# Substitutions in a nanobody against a bacterial DUF4440 protein

The surface that the binder covers on this bacterial DUF4440 domain-containing protein is made up of a helical face, a short stretch of strand and the neighboring loops. All structures and binding outcomes described here come from computation rather than experiment.

Target sequence: MSAPEPQDIEREPDRSTARELREVLEDLRRREPIFHRREWGVTHEDFLALTAPDFWEVGASGRRYSRDYVWSALERRYAQDADDPWETSDFQVRATGSSTYLLTYTLTQGDRVTRRLSVWKRRENRWSVLFHQGTPVAAE

Starting nanobody: QVQLVESGGGLVQAGGSLRLSCAASGFTLSRFDIYWYRQAPGKEREWVAAISGPRGRTEYADSVKGRFTISRDNAKNTVYLQMNSLKPEDTAVYYCYVLLRRDYWGQGTQVTVSA

Predicted complex (target, then binder):
Amino acid sequence: MSAPEPQDIEREPDRSTARELREVLEDLRRREPIFHRREWGVTHEDFLALTAPDFWEVGASGRRYSRDYVWSALERRYAQDADDPWETSDFQVRATGSSTYLLTYTLTQGDRVTRRLSVWKRRENRWSVLFHQGTPVAAE
Amino acid sequence: QVQLVESGGGLVQAGGSLRLSCAASGFTLSRFDIYWYRQAPGKEREWVAAISGPRGRTEYADSVKGRFTISRDNAKNTVYLQMNSLKPEDTAVYYCYVLLRRDYWGQGTQVTVSA
Repeated sequence: MSAPEPQDIEREPDRSTARELREVLEDLRRREPIFHRREWGVTHEDFLALTAPDFWEVGASGRRYSRDYVWSALERRYAQDADDPWETSDFQVRATGSSTYLLTYTLTQGDRVTRRLSVWKRRENRWSVLFHQGTPVAAE
Repeated sequence: QVQLVESGGGLVQAGGSLRLSCAASGFTLSRFDIYWYRQAPGKEREWVAAISGPRGRTEYADSVKGRFTISRDNAKNTVYLQMNSLKPEDTAVYYCYVLLRRDYWGQGTQVTVSA
């Protein structure tokens, strides 16, 4: 007969942010959810300043979006004055090389919950996003 | 609407203890990352502690680790900061903070630690 399964390895991880990354976490959480905070700008020039030249993303459906496609979608969204309900939680950041960071968080939009990954690069005090991905939390 | 109200500050001798409370209204506190910050006179506001996630993961600044404990009571929609072994350097206004669609800060509660 097998022993009971250990419960700790079956729990979802709940990772902390290293204390030396506190300032990075504070900077990045104010920028998320990416493209939903109009205070970072709504023009093409703002978008080009915020994104890397080779930026791309994977949507929650699994579809891949080029930088140009993302801008075309954002341009349409920003032209509309539609309500954009969102809440963010569970921020965690880790360094993954020189001035490059993985930021993870949970995004809630009404009943829809997704886990988000953004890859950010810092050059001095300027931030650009290299990659973004959303993964749906499965409904029970 | 969204409101954070701190309480529990006061004057205490070095080595003493205080417990701060942050009562939240207008949102479900347990769904978000909640932070304590402090600001001493003439200094920038600095992070002290955080509680986040469904299991209440806690994080602390080095200057308070081992002396301060953040906790929450989800039924009361309240976060606490238990401060033990207080030092004069802990003298500050303490603020509760949450980032929703915008920043929300409480009004602050003064903690004064006398030598």

Numbering is sequential along each chain and follows no antibody scheme. Every substitution is in the binder, and each design is compared with the reference, the best design up to that point. The first reference is the starting nanobody, which cannot be placed reliably on the target.

## CDR1

The predicted effect of D33R is that binding gets weaker. The substitution reverses a charge and lengthens the side chain, but neither version has a dependable pose, so contacts cannot explain the difference.

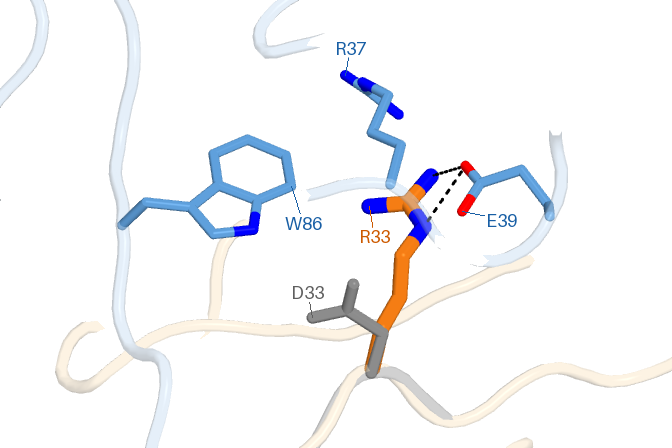
D33R near target R37, E39 and W86, with the old binder laid onto the new pose, the old side chain gray, the new one orange and target residues blue. Only one of the repeated predictions is pictured each time, with dashes for its possible hydrogen bonds; the description keeps to bonds found in a majority of the models.

In this model, F32L appears to leave the binder far better at binding the target. A well-defined complex emerges, with L32 resting against E87 on the target strand. The smaller, nonaromatic side chain may let CDR1 settle along that strand, although this contact alone hardly explains so large a gain. F32L becomes the reference.

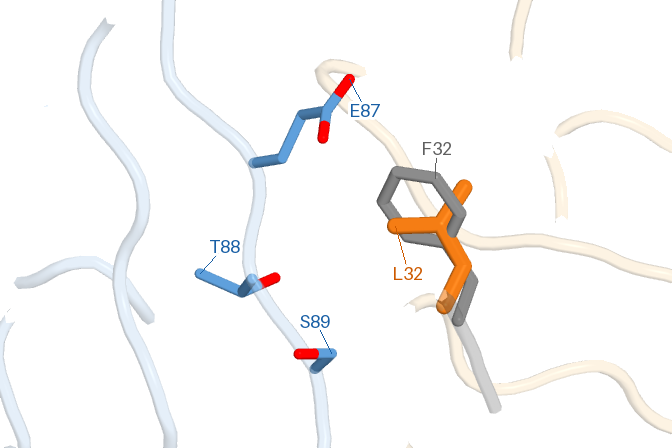
F32L with target E87, T88 and S89.

## Loop contacts around the target strand

For L100F, in CDR3, the computed call is strongly unfavorable. L100 hydrogen-bonds to target R37 through its backbone, which phenylalanine could also do, yet the variant has no reliable placement. The ring may crowd the interface or reshape the loop.

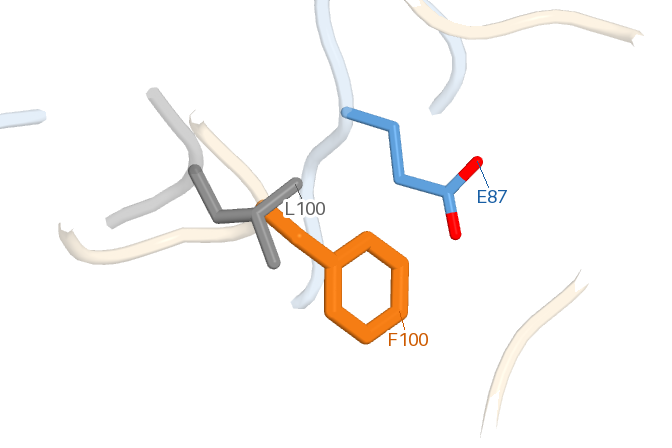
L100F with target E87.

D33F amounts to a large predicted setback. In the reference, D33 lies against target S89 and hydrogen-bonds to the backbone of D90 and F91. A phenyl ring cannot make those bonds, and the pose becomes uncertain. Both replacements for D33 are larger and fare worse, suggesting a site suited to a short polar group.

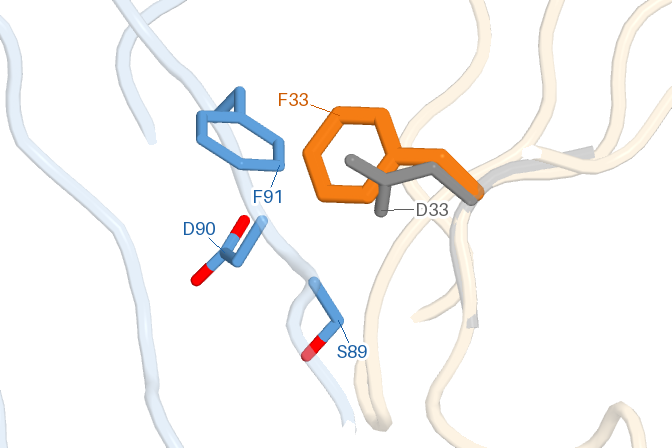
D33F laid onto the earlier design's pose, with target S89, D90 and F91.

R57L, in CDR2, is predicted to weaken binding sharply. R57 runs along target D14, R15 and S16, forms salt bridges with D14 and D90, and hydrogen-bonds to the backbone of R15 and F91. Leucine has neither the charge nor the reach to link these loops, which probably explains why no dependable complex remains.

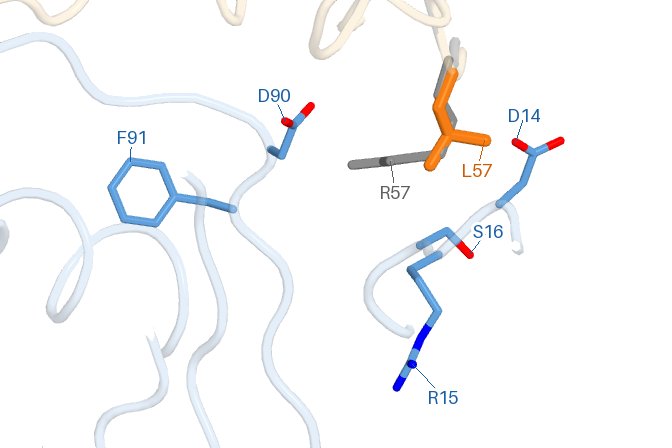
R57L with target D14, R15, S16, D90 and F91.

With R101N, in CDR3, binding is expected to get much weaker. R101 pairs with target D83, hydrogen-bonds to the backbone of D84 and rests on W86, while its own backbone bonds to target R37. The variant cannot be placed with confidence. Asparagine is polar, but presumably too short, and lacks the charge to pair with D83.

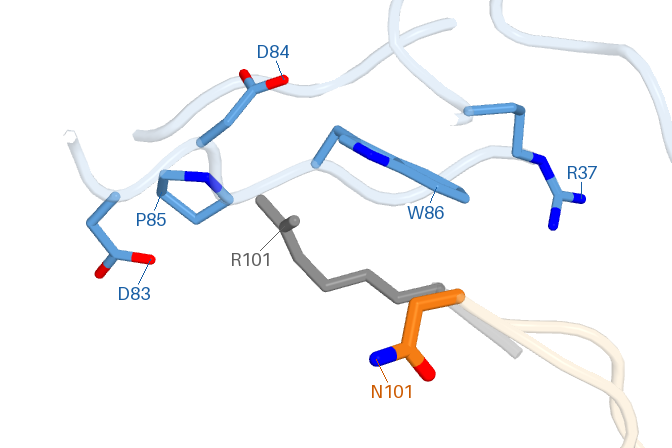
R101N with target R37, D83, D84, P85 and W86.

L100W appears to leave the modelled binder far worse at binding. The pose that holds the backbone bond from L100 to target R37 is again no longer secure. Together with L100F, this suggests little tolerance for aromatic bulk, though the contacts do not show why.

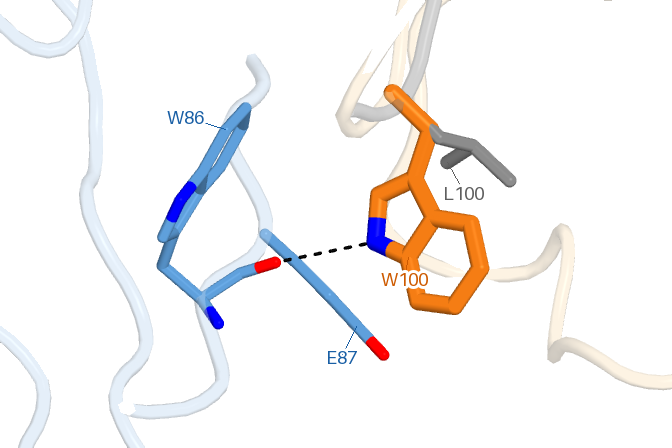
L100W with target W86 and E87.

## Charged residues facing the helix and strand

The predicted call on D103E, in CDR3, is favorable. D103 has no persistent contact with the target, whereas E103 lies against R30 on the target helix and forms a salt bridge with it. The extra methylene apparently brings the same charge within reach. Nearby, binder L99 loses contact with R30, and binder Y97 gains packing against target R29. The reference is now F32L+D103E.

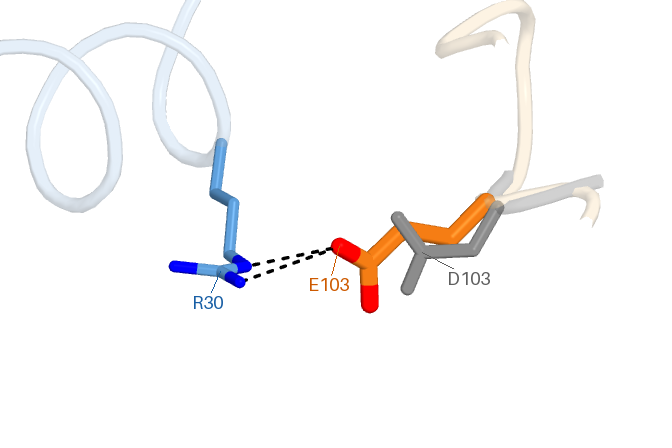
D103E with target R30.

R31F, in CDR1, is a major setback in the calculation. R31 forms a salt bridge with target E87, and its backbone hydrogen-bonds to target S89. Phenylalanine leaves no credible pose, probably because it offers the acidic E87 no complementary charge.

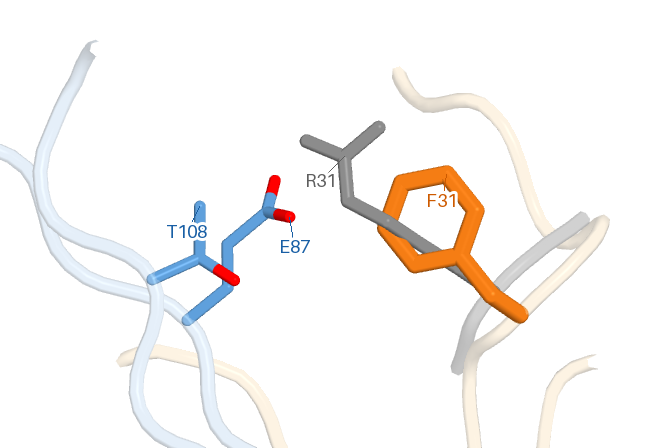
R31F with target E87 and T108.

## The CDR2 turn

P54S has essentially no effect on predicted binding. P54 only grazes target D90, while S54 hydrogen-bonds to it through both backbone and side chain. However, binder R55 loses its salt bridge with target D14 and its bond to the backbone of P13, and binder R57 loses its bond to the backbone of target F91. Gains and losses seem to cancel, and the reference keeps proline.

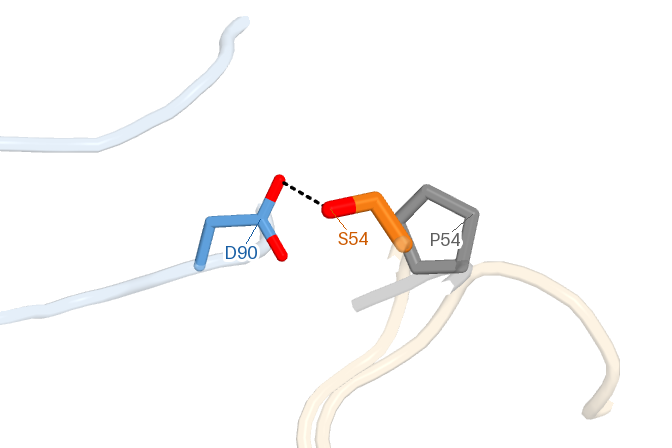
P54S with target D90.

The predicted effect of G53S is that binding gets weaker. G53 sits at the edge of contact with target D90, and serine merely brushes S89 and D90. Binder R57 gains contact with target Q92, but several interactions disappear: the bonds from binder R31 to target S89 and from binder R57 to target F91, and the packing of binder Y97 against target R29. Even a small side chain appears to shift the binder.

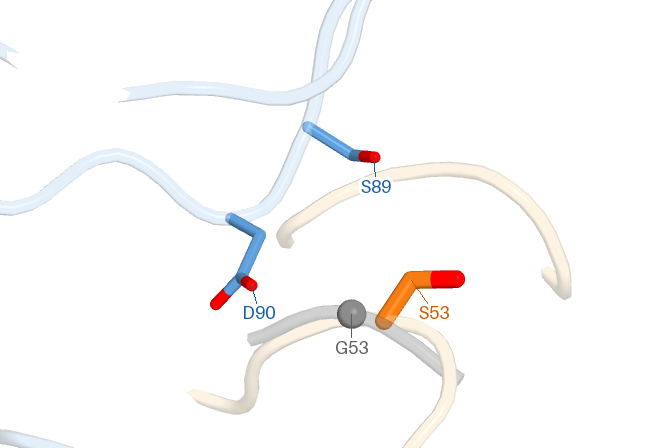
G53S with target S89 and D90.

In this model, G53D leaves the binder far worse off. The light contact with target D90 gives way to an unresolved pose. As with serine, the turn may need the compactness or backbone freedom of glycine, and an acid beside D90 plausibly adds repulsion.

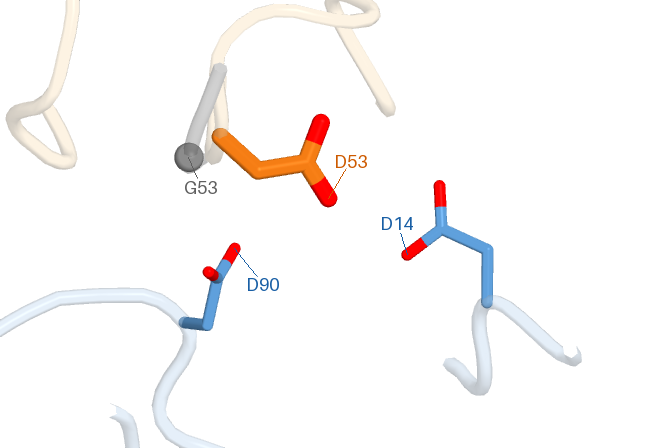
G53D laid onto the earlier design's pose, with target D14 and D90.

## The strand edge and the helical face

D33F, evaluated now on F32L+D103E, receives a strongly unfavorable prediction. Here D33 sits close to the like charge of target D90, so a neutral replacement might seem attractive. Yet D33 still contacts target S89 and bonds to the backbone of D90 and F91, and the variant has no trustworthy pose. Those bonds, or the fit of a small residue, seem to outweigh any repulsion.

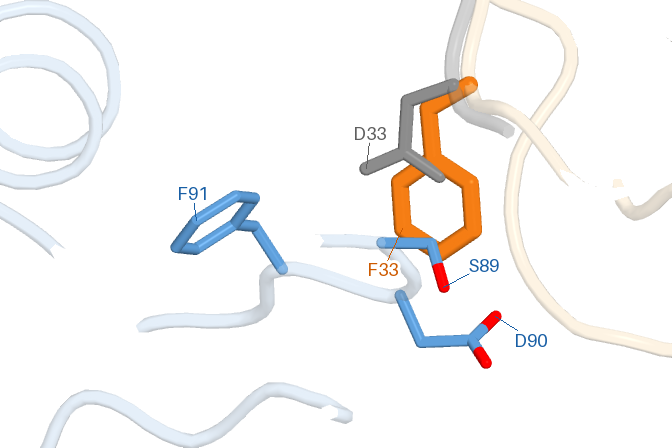
D33F laid onto the earlier design's pose, with target S89, D90 and F91.

L99D, in CDR3, registers as a large computed setback. L99 nestles against target R29 and R37, and with aspartate the placement becomes unreliable. Although an acid might be expected to suit two arginines, they also present nonpolar surface, which leucine probably covers better than a short, charged group can.

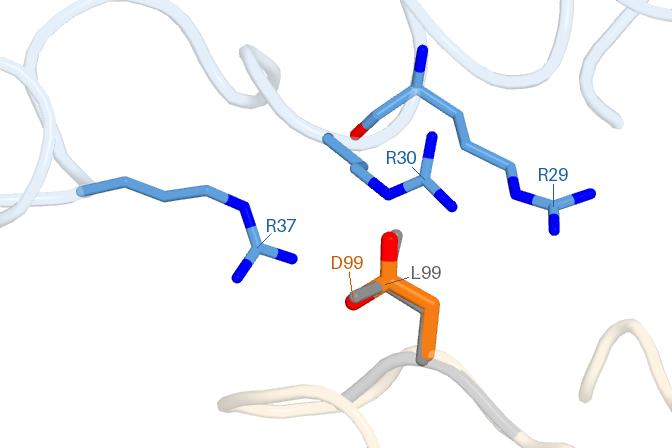
L99D laid onto the earlier design's pose, with target R29, R30 and R37.

S52M, in CDR2, is predicted to improve binding. S52 makes only glancing contact with target D90, whereas M52 reaches target F91 and rests against it. A long, flexible, nonpolar side chain is a plausible match for that aromatic residue. The reference becomes F32L+S52M+D103E.

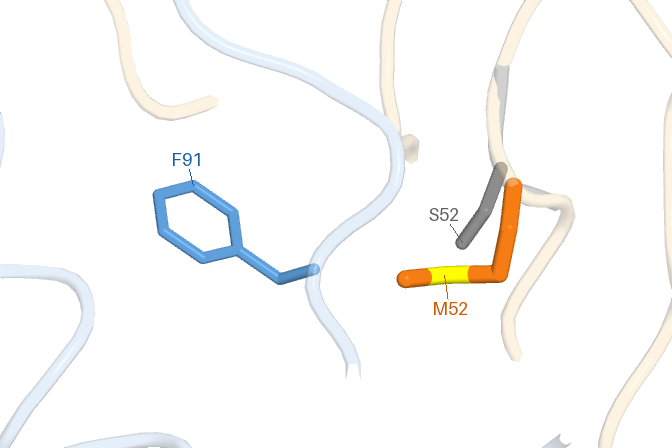
S52M with target F91.

Y97W, in CDR3, is expected to make binding weaker. Y97 both lies against target R29 and hydrogen-bonds to it. Tryptophan keeps the packing but not the bond, which points to a role for the tyrosine hydroxyl. Binder E103 also loses contact with target R30, and relief of a like-charge approach between binder K65 and target R19 evidently does not compensate.

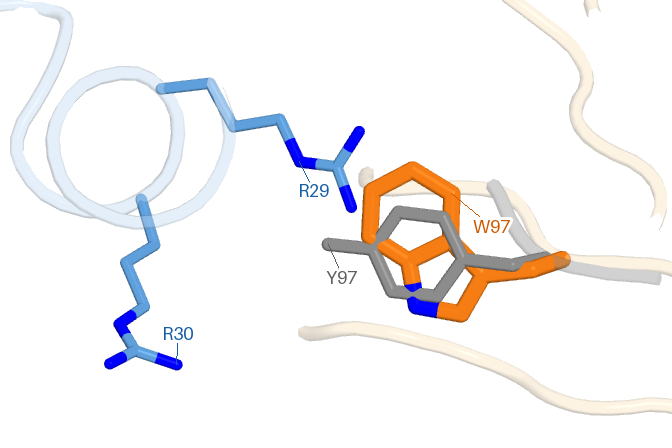
Y97W with target R29 and R30.

E103R appears in the model to leave the binder much worse at binding. E103 rests against target R30 in the reference, and the arginine variant has no settled pose. A positive charge facing target R29 and R30 is probably repelled.

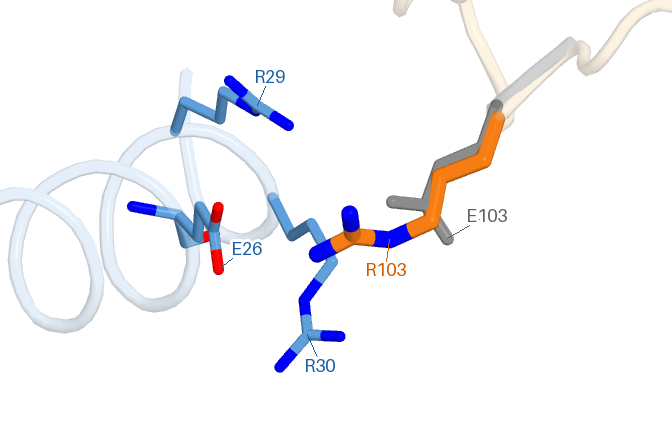
E103R laid onto the earlier design's pose, with target E26, R29 and R30.

## The interface as a whole

The best design is F32L+S52M+D103E. It has a confidently modelled interface and is predicted to bind far better than the starting nanobody.

Final sequence: QVQLVESGGGLVQAGGSLRLSCAASGFTLSRLDIYWYRQAPGKEREWVAAIMGPRGRTEYADSVKGRFTISRDNAKNTVYLQMNSLKPEDTAVYYCYVLLRREYWGQGTQVTVSA

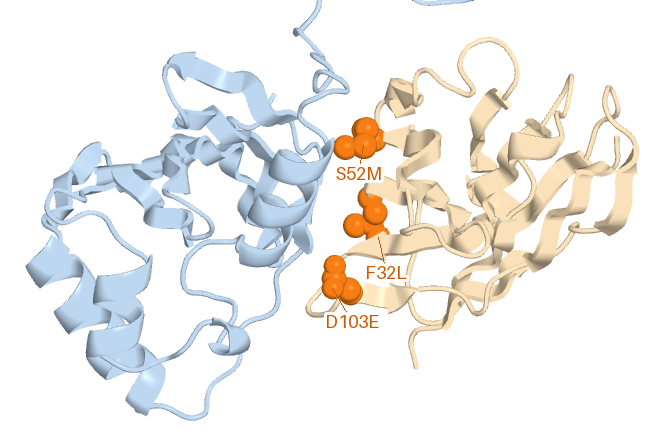
The final complex, with the target pale blue, the binder pale orange and side chains that differ from the start as orange spheres.

Along the target's E87–F91 segment, the predictions favor a binder with arginine at 31 to pair with E87, leucine rather than phenylalanine at 32, a short aspartate at 33 to bond to the backbone, and methionine at 52 against F91. The acidic target loops favor long, basic side chains, with binder R57 at D14 and binder R101 at D83.

The target's arginines call for a mixture. Binder Y97 offers R29 a ring and a hydroxyl, L99 gives R29 and R37 a nonpolar surface, and E103 brings R30 an acid long enough to reach it. Binder Y35, Y37, W47, R55, E59 and D62 also contact the target in the model, but their importance is untested.

The predictions disfavor aromatic bulk at binder positions 31, 33 and 100, shorter neutral residues at 57 and 101, serine or aspartate in place of G53, tryptophan at 97, aspartate at 99 and arginine at 33 or 103. New hydrogen bonds, as at position 54, are not expected to help when they come at the cost of existing ones.